# Mutating an antibody Fv against a Burkholderiales cupin domain protein

A histidine sat in a loop of the target, a cupin domain protein from Burkholderiales, followed closely by a proline, an asparagine and a tryptophan. This loop and the nearby strands formed the site addressed by an antibody Fv.

Target sequence: MTPEYKIQFEQMEWVEVGDGMRFKRFQQDELQLRLVEWDKAMVHPNWCLKGHIGYMVEGEVEIDIAGKVFNYKKGDVFVLPDGEAHKHRPKVLTEKAQFFAVEKVS

Starting Fv: VH: EVQLLESGGGLVQPGGSLRLSCAASGFTFSNHDMSWVRQAPGKGLEWVSAIKIDGITTYYADSVKGRFTISRDNSKNTLYLQMNSLRDEDTAVYYCAKDEYLKSRFTLLDWGQGTLVTVSS VL: DIQMTQSPSSLSASVGDRVTITCQASQDIDNDLNWYQQRPGKAPKLLIFEVSFRLTGVPSRFSGSGSGTDFTFTISSLQPEDIATYYCQQNKEYPWTFGQGTKLEIK

Predicted structure:
């Protein structure tokens, strides 16, 4: 029951999802860590209701949060709670965008 | 390359037991939830069971609760399904599947080729 | 449990035709809807996840749409290699459930 204290994303393979999305994922207990990369081919037509906390590593995205639009660039943090009140849709503004996320999964 | 290799299928009488195994390779087994899905001859797909990475949290379809037990051994990269009190309606090809977090949900991404379980008198 | 009802149960179409398959959930499943292809004698293969996202390598003629309880899977121009049974599946909550399948044949 010794947790991993150091996660080396560079030693992991990308999971290619398609449509401008790929990621690296590590899960320990109910938390997962993801390094996520999108490009402009990524189109997100539906609202996402799952909460995320993430740090922009590169590029710029626009996130529509329940009708209010926010821009996020390198160094910015997005904090999105679970639920309909915080539903969100992202849009990639640069050729690529990359972020690190911590998410609760069960 | 992800590989999932099921084994342990065969012919068994009603009321009997079988244990299925799924040997996994090509990915970090301990980082993925796993599922069993079955398909009766000529019929559709039925999700049977899932086990989380902790090896403790499990879920079952109502049709198998109390009779089937899913388990995993992360040190051996192996998923198991213990099937007890088998019935005619349990006759199916049993697939091992790797759950993958694709965008915002775990999804049945990689599948084995299946192992046939036949329950007949 | 969430029931998934697929329509039609089977269909026959010509190469080049537009094919539409519908899937209805017994309750709201948000966007937690996936589509699988199963060719004869093979294991199922994920094509589309979260309603509309194609997995890497899935041809652009395959698409999905919908939300809530009503979902549609479309093949814009049917090809001979598309002979298969297609399944929708919800992953909003356990137990995960599939539609009964749509068997697609080429005339």
């Amino acid at each position: 029951m010794t947790p991993e204290y150091k996660i080396q994303f560079e030693q992991m393979e990308w999971v290619e999802v398609g449509d401008g999305m790929r990621f690296k994922r590590f899960q320990q207990d109910e938390l997962q860590l993801r390094l996520v990369e999108w490009d402009k081919a990524m189109v997100h037509p539906n609202w996402c209701l799952k909460g995320h906390i993430g740090y922009m590593v590169e590029g710029e995205v626009e996130i529509d949060i329940a009708g209010k639009v926010f821009n996020y660039k390198k160094g910015d943090v997005f904090v999105l709670p679970d639920g309909e009140a915080h539903k969100h849709r992202p849009k990639v503004l640069t050729e690529k965008a990359q972020f690190f996320a911590v998410e609760k999964v069960s | 390359e992800v590989q999932l290799l099921e084994s342990g299928g065969g012919l068994v009488q009603p009321g009997g037991s079988l244990r299925l195994s799924c040997a996994a390779s090509g990915f970090t087994f301990s980082n993925h939830d796993m599922s069993w899905v079955r398909q009766a001859p000529g019929k559709g797909l039925e999700w049977v069971s899932a086990i989380k990475i902790d090896g403790i949290t499990t879920y079952y379809a109502d049709s198998v609760k109390g009779r089937f037990t899913i388990s995993r051994d992360n040190s051996k990269n192996t998923l198991y399904l213990q099937m007890n009190s088998l019935r005619d309606e349990d006759t199916a090809v049993y697939y091992c599947a790797k759950d993958e977090y694709l965008k915002s949900r775990f999804t049945l991404l990689d599948w084995g080729q299946g192992t046939l379980v036949t329950v007949s008198s | 449990d969430i029931q998934m009802t697929q329509s039609p149960s089977s269909l026959s179409a010509s190469v080049g035709d537009r094919v539409t398959i519908t899937c209805q959930a017994s309750q709201d499943i948000d966007n937690d809807l996936n589509w699988y292809q199963q060719r004869p004698g093979k294991a199922p293969k994920l094509l589309i996840f979260e309603v509309s996202f194609r997995l890497t390598g899935v041809p652009s003629r395959f698409s999905g749409s919908g939300s809530g309880t009503d979902f549609t899977f479309t093949i814009s121009s049917l090809q001979p290699e598309d002979i298969a049974t297609y399944y929708c599946q919800q992953n909003k909550e356990y137990p995960w459930t599939f539609g009964q399948g749509t068997k697609l044949e080429i005339k």

All structures and outcomes here were computed, and none was measured in an assay. Each step was compared with the baseline, the best design up to that point. Numbering runs sequentially along each chain, and residues not marked heavy-chain or light-chain belong to the target.

## Step 1: light-chain N31→R

Bearing N31→R, the Fv was predicted to bind the target less strongly. In CDR-L1, the asparagine had packed against N46 and hydrogen-bonded to both N46 and the W47 backbone. Arginine only grazed N46, and heavy-chain K103 lost contact with H44. The short amide probably suited the loop's spacing better. The baseline stayed.

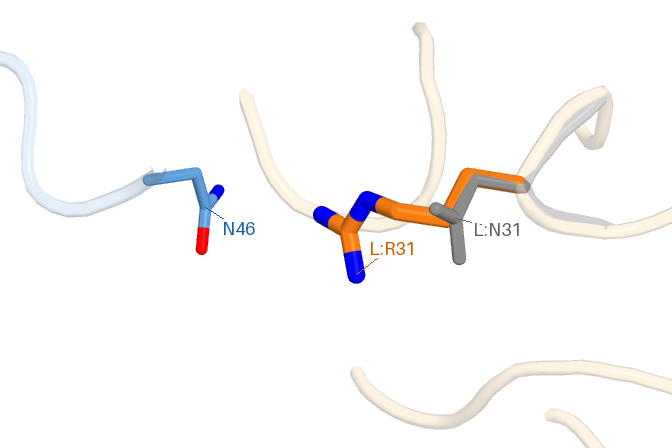
Light-chain N31→R near target N46, with the old binder laid onto the new pose, the old side chain gray, the new one orange and the target blue. The close-ups each come from a single predicted structure, whose polar contacts are dashed; the text goes by what most predictions agree on, which may be fewer bonds.

## Step 2: heavy-chain Y101→E / light-chain R54→N / light-chain L55→V

This combination seemed to diminish predicted affinity sharply. Heavy-chain Y101, in CDR-H3, had rested on R25, Q32, R34 and K50. In CDR-L2, light-chain R54 had formed a salt bridge and a backbone hydrogen bond with D19, while light-chain L55 had only brushed V17. The variant had no reliable pose, so its contacts could not be read and no single mutation could be blamed. It was dropped.

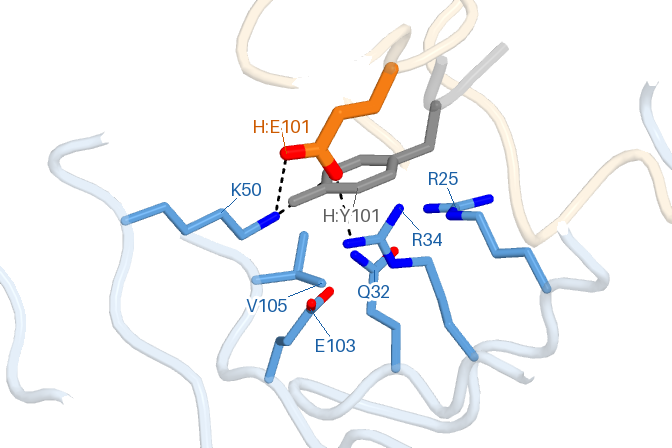
Heavy-chain Y101→E with target R25, Q32, R34, K50, E103 and V105.

## Step 3: heavy-chain D54→S

With D54→S, the modelled complex seemed more tightly bound. Neither aspartate nor serine at this CDR-H2 position touched the target consistently, so the contacts did not explain the gain. The variant became the baseline.

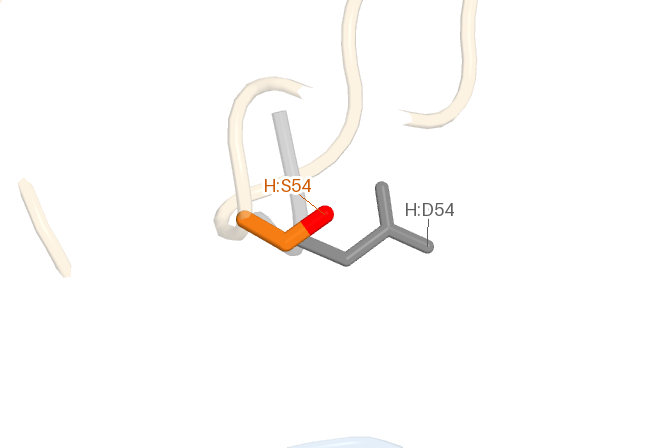
Heavy-chain D54→S, with no target residue close enough to be drawn.

## Step 4: heavy-chain E100→M / heavy-chain F106→H / light-chain N31→F

When the Fv took on these mutations, its predicted engagement was impaired. In CDR-H3, heavy-chain E100 had packed on F23 and formed a salt bridge with R25, whereas methionine only skimmed V15 and R25. Histidine at heavy-chain 106 kept little of the phenylalanine's packing on V105. Light-chain F31 lay against N46 but gave up the hydrogen bond to the W47 backbone. Any of these losses could have mattered, and the baseline was kept.

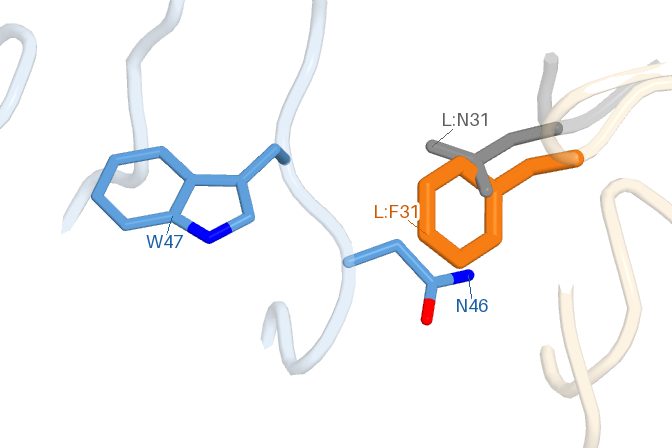
Light-chain N31→F beside target N46 and W47.

## Step 5: light-chain F53→Y

Of the baseline and the F53→Y variant, the better predicted binder was the baseline. The CDR-L2 phenylalanine had packed on M21 and H44, but tyrosine left both for P45. Its added hydroxyl may have fitted poorly against the nonpolar methionine. Phenylalanine was retained.

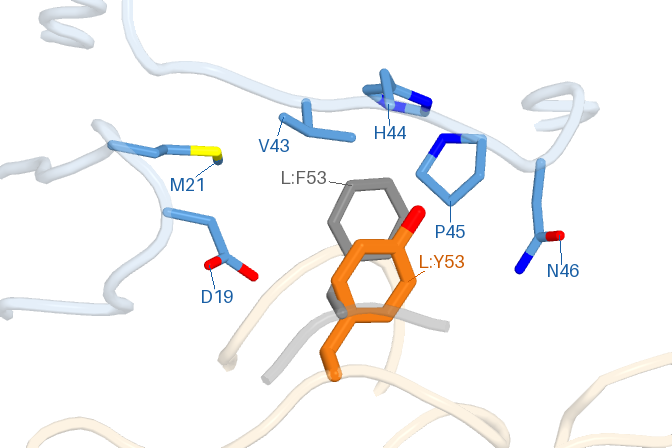
Light-chain F53→Y among target D19, M21, V43, H44, P45 and N46.

## Step 6: heavy-chain Y101→H

The Y101→H variant was computed to bind less tightly than the baseline. Tyrosine had covered R25, Q32 and R34. Histidine kept the first two, hydrogen-bonded to Q32 and reached K50 and V105, but it lost R34, and heavy-chain L102 came off V17. The larger ring probably spanned this patch better, despite the new contacts. Tyrosine stayed.

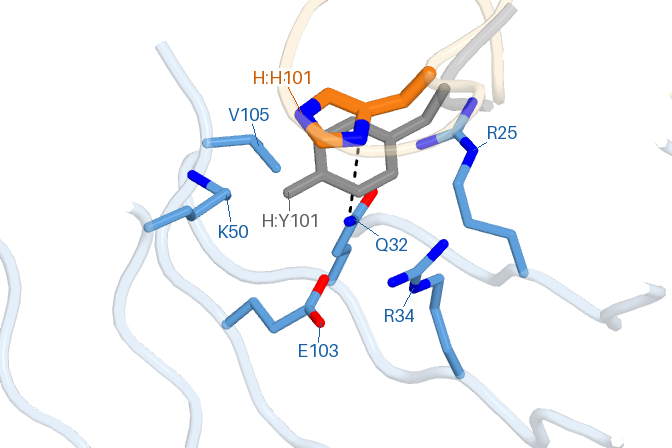
Heavy-chain Y101→H with target R25, Q32, R34, K50, E103 and V105.

## Step 7: heavy-chain K52→Y

Carrying K52→Y, the Fv was predicted to bind far less strongly. The CDR-H2 lysine had packed on S106, the last residue of the target sequence, and hydrogen-bonded to its backbone. With tyrosine, no dependable pose emerged. A long, flexible amine may have suited the chain end better than a rigid ring. The baseline was unchanged.

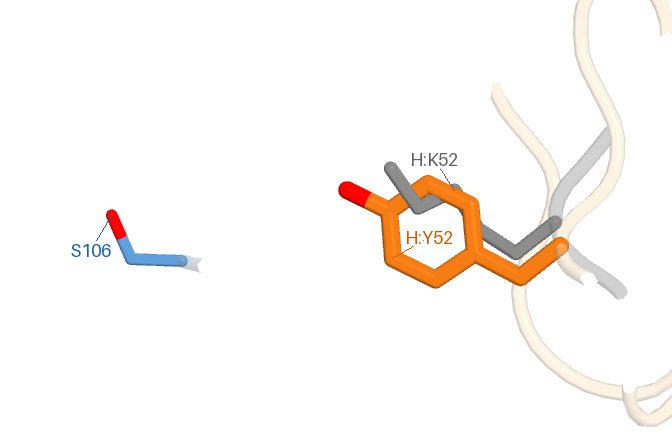
Heavy-chain K52→Y near target S106.

## Step 8: heavy-chain K52→S

K52→S appeared to cut predicted affinity steeply. Serine made no lasting target contact, forfeiting the lysine's hold on S106, and heavy-chain E100 lost F23. Since both a large and a small neutral replacement had fared badly, lysine's reach and positive charge were probably what counted. Lysine was kept.

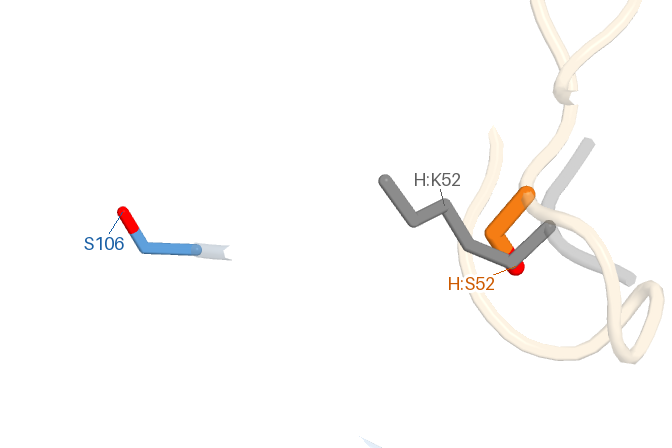
Heavy-chain K52→S near target S106.

## Step 9: light-chain S52→T

With S52→T, the complex looked more tightly bound in the model. The CDR-L2 serine had only brushed P45 and N46, whereas threonine packed on P45. Its extra methyl group plausibly supplied nonpolar surface for the proline ring. The mutation was carried forward.

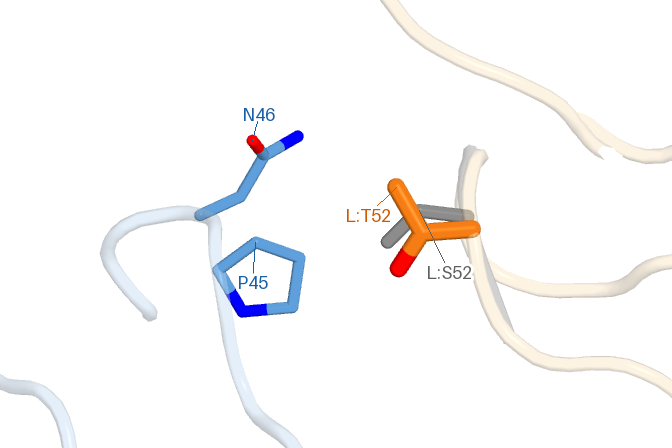
Light-chain S52→T beside target P45 and N46.

## Step 10: heavy-chain N31→S / heavy-chain Y101→D / light-chain R54→K

Once the Fv took on this set, its predicted engagement was severely impaired. In CDR-H1, heavy-chain S31 kept hydrogen bonds to R25 and Q27 and added packing on F26 and Q27. Heavy-chain D101 traded the tyrosine's packing on Q32 and R34 for polar contacts, including salt bridges with R34 and K50, but sat near the like-charged E103. Light-chain K54 lost the salt bridge to D19.

The new ion pairs evidently did not offset the combined costs, which could not be separated. The set was discarded.

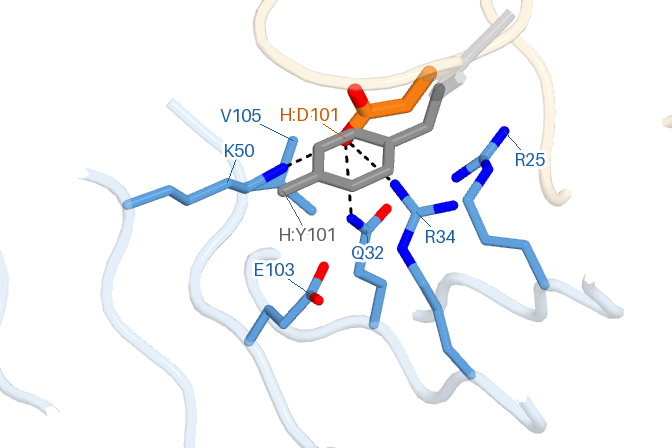
Heavy-chain Y101→D with target R25, Q32, R34, K50, E103 and V105.

## Step 11: light-chain R54→H

Between the baseline and the R54→H variant, neither was clearly the better predicted binder. Histidine replaced the salt bridge to D19 with packing and hydrogen bonds to the same residue, while light-chain T56 lost a bond to the E16 backbone. The salt bridge thus seemed replaceable by other close contacts. The baseline kept arginine.

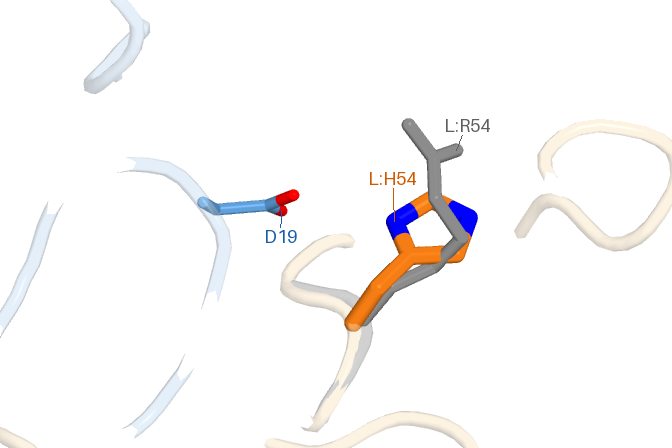
Light-chain R54→H beside target D19.

## Step 12: heavy-chain K103→Y / light-chain T52→F / light-chain R54→H

This variant was computed to bind more tightly than the baseline. Heavy-chain K103, in CDR-H3, had packed on and hydrogen-bonded to H44, while tyrosine packed across M21, W38, H44 and C48. Light-chain F52 extended the threonine's P45 contact to H44 and N46, and light-chain H54 engaged D19 as in step 11. Light-chain E50 also gained a hydrogen bond to H44.

Because R54→H alone had made little difference, the gain probably came from added aromatic packing around H44, though neither ring was tested alone. All three mutations entered the baseline.

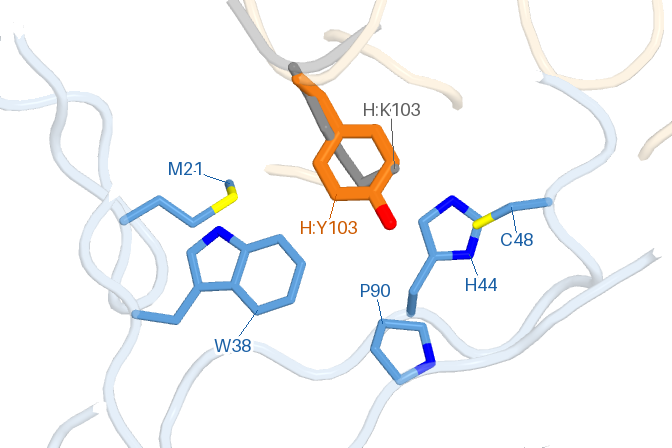
Heavy-chain K103→Y among target M21, W38, H44, C48 and P90.

## Step 13: heavy-chain N31→H / heavy-chain I53→T / light-chain F52→S

Bearing these mutations, the Fv was expected to bind less strongly. Heavy-chain H31 gained E4 and F26 but lost the asparagine's hydrogen bonds to the R25 and Q27 backbones. In CDR-H2, heavy-chain T53 kept the isoleucine's Q27 packing and added hydrogen bonds to D29. Light-chain S52 gave up the ring's packing on H44, P45 and N46, and heavy-chain K52 came off S106. The lost contacts may have outweighed the new ones, but no mutation was isolated. The baseline stood.

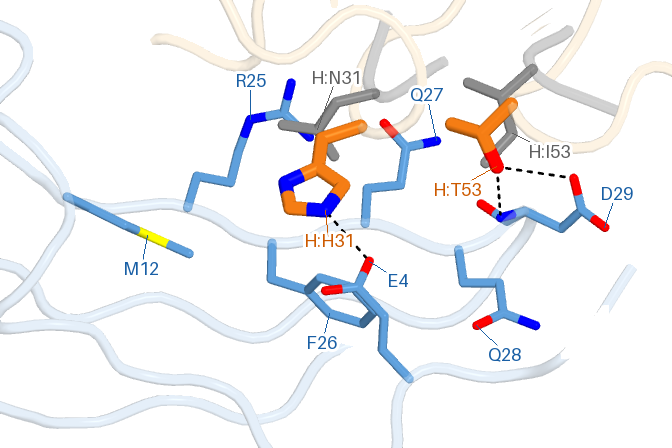
Heavy-chain N31→H / I53→T with target E4, M12, R25, F26, Q27, Q28 and D29.

## Step 14: heavy-chain Y101→R

Y101→R seemed to lower predicted affinity greatly. Tyrosine had packed on R25, Q32 and R34 and hydrogen-bonded to K50. Arginine formed a salt bridge with E103, but its only remaining packing partner was the like-charged R34. Taken with the earlier variants, this suggested that the mixed-charge patch preferred a broad neutral ring to either charge. Tyrosine remained.

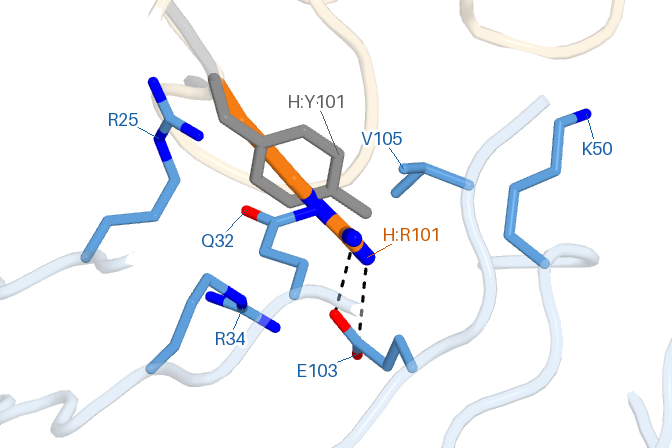
Heavy-chain Y101→R with target R25, Q32, R34, K50, E103 and V105.

## Step 15: light-chain N31→R

With N31→R on the current baseline, the modelled complex seemed much more loosely bound. Arginine kept the packing and hydrogen bond with N46 this time, but again lost the W47 backbone bond. Heavy-chain contacts with C48, K50 and S106 also disappeared. Every replacement at this position had lost the W47 bond, suggesting that it mattered. The mutation was dropped.

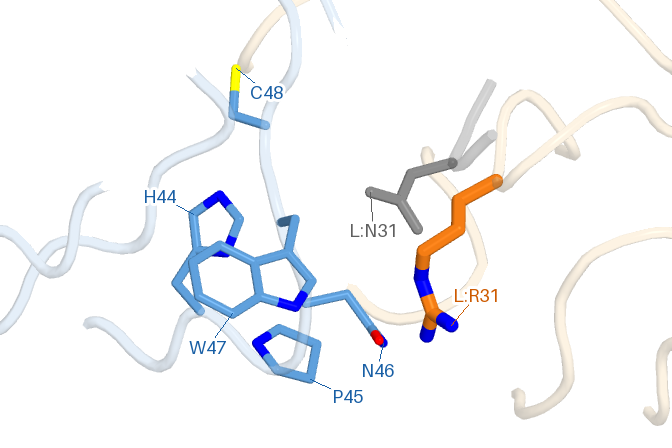
Light-chain N31→R beside target H44, P45, N46, W47 and C48.

## Final design

The best design came from step 12 and differed from the start by heavy-chain D54→S / K103→Y and light-chain S52→F / R54→H. It was predicted to bind far better than the starting Fv, with a confidently modelled interface.

Final Fv: VH: EVQLLESGGGLVQPGGSLRLSCAASGFTFSNHDMSWVRQAPGKGLEWVSAIKISGITTYYADSVKGRFTISRDNSKNTLYLQMNSLRDEDTAVYYCAKDEYLYSRFTLLDWGQGTLVTVSS VL: DIQMTQSPSSLSASVGDRVTITCQASQDIDNDLNWYQQRPGKAPKLLIFEVFFHLTGVPSRFSGSGSGTDFTFTISSLQPEDIATYYCQQNKEYPWTFGQGTKLEIK

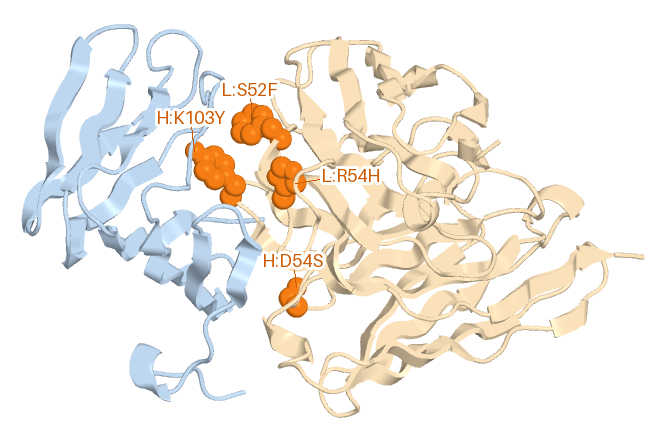
The final complex, with the target pale blue, the binder pale orange and side chains that differ from the start shown as orange spheres.

## What this target wanted

The predictions favored aromatic packing around M21 and the H44 loop, supplied by heavy-chain Y103 and light-chain F52 and F53. They also favored a short amide at light-chain 31 for N46 and the W47 backbone, tyrosine at heavy-chain 101 across R25, Q32, R34 and K50, and lysine at heavy-chain 52 to reach S106. D19 accepted arginine or histidine at light-chain 54, and serine was preferred to aspartate at heavy-chain 54 for reasons the contacts did not show. Heavy-chain N31 and E100 held R25, and heavy-chain F106 covered V105, though these were changed only in combinations.

The predictions argued against a charge or a smaller ring at heavy-chain 101, bulk at light-chain 31, a hydroxyl on light-chain F53, and giving up heavy-chain K52. New salt bridges and hydrogen bonds did not rescue variants that had surrendered established packing.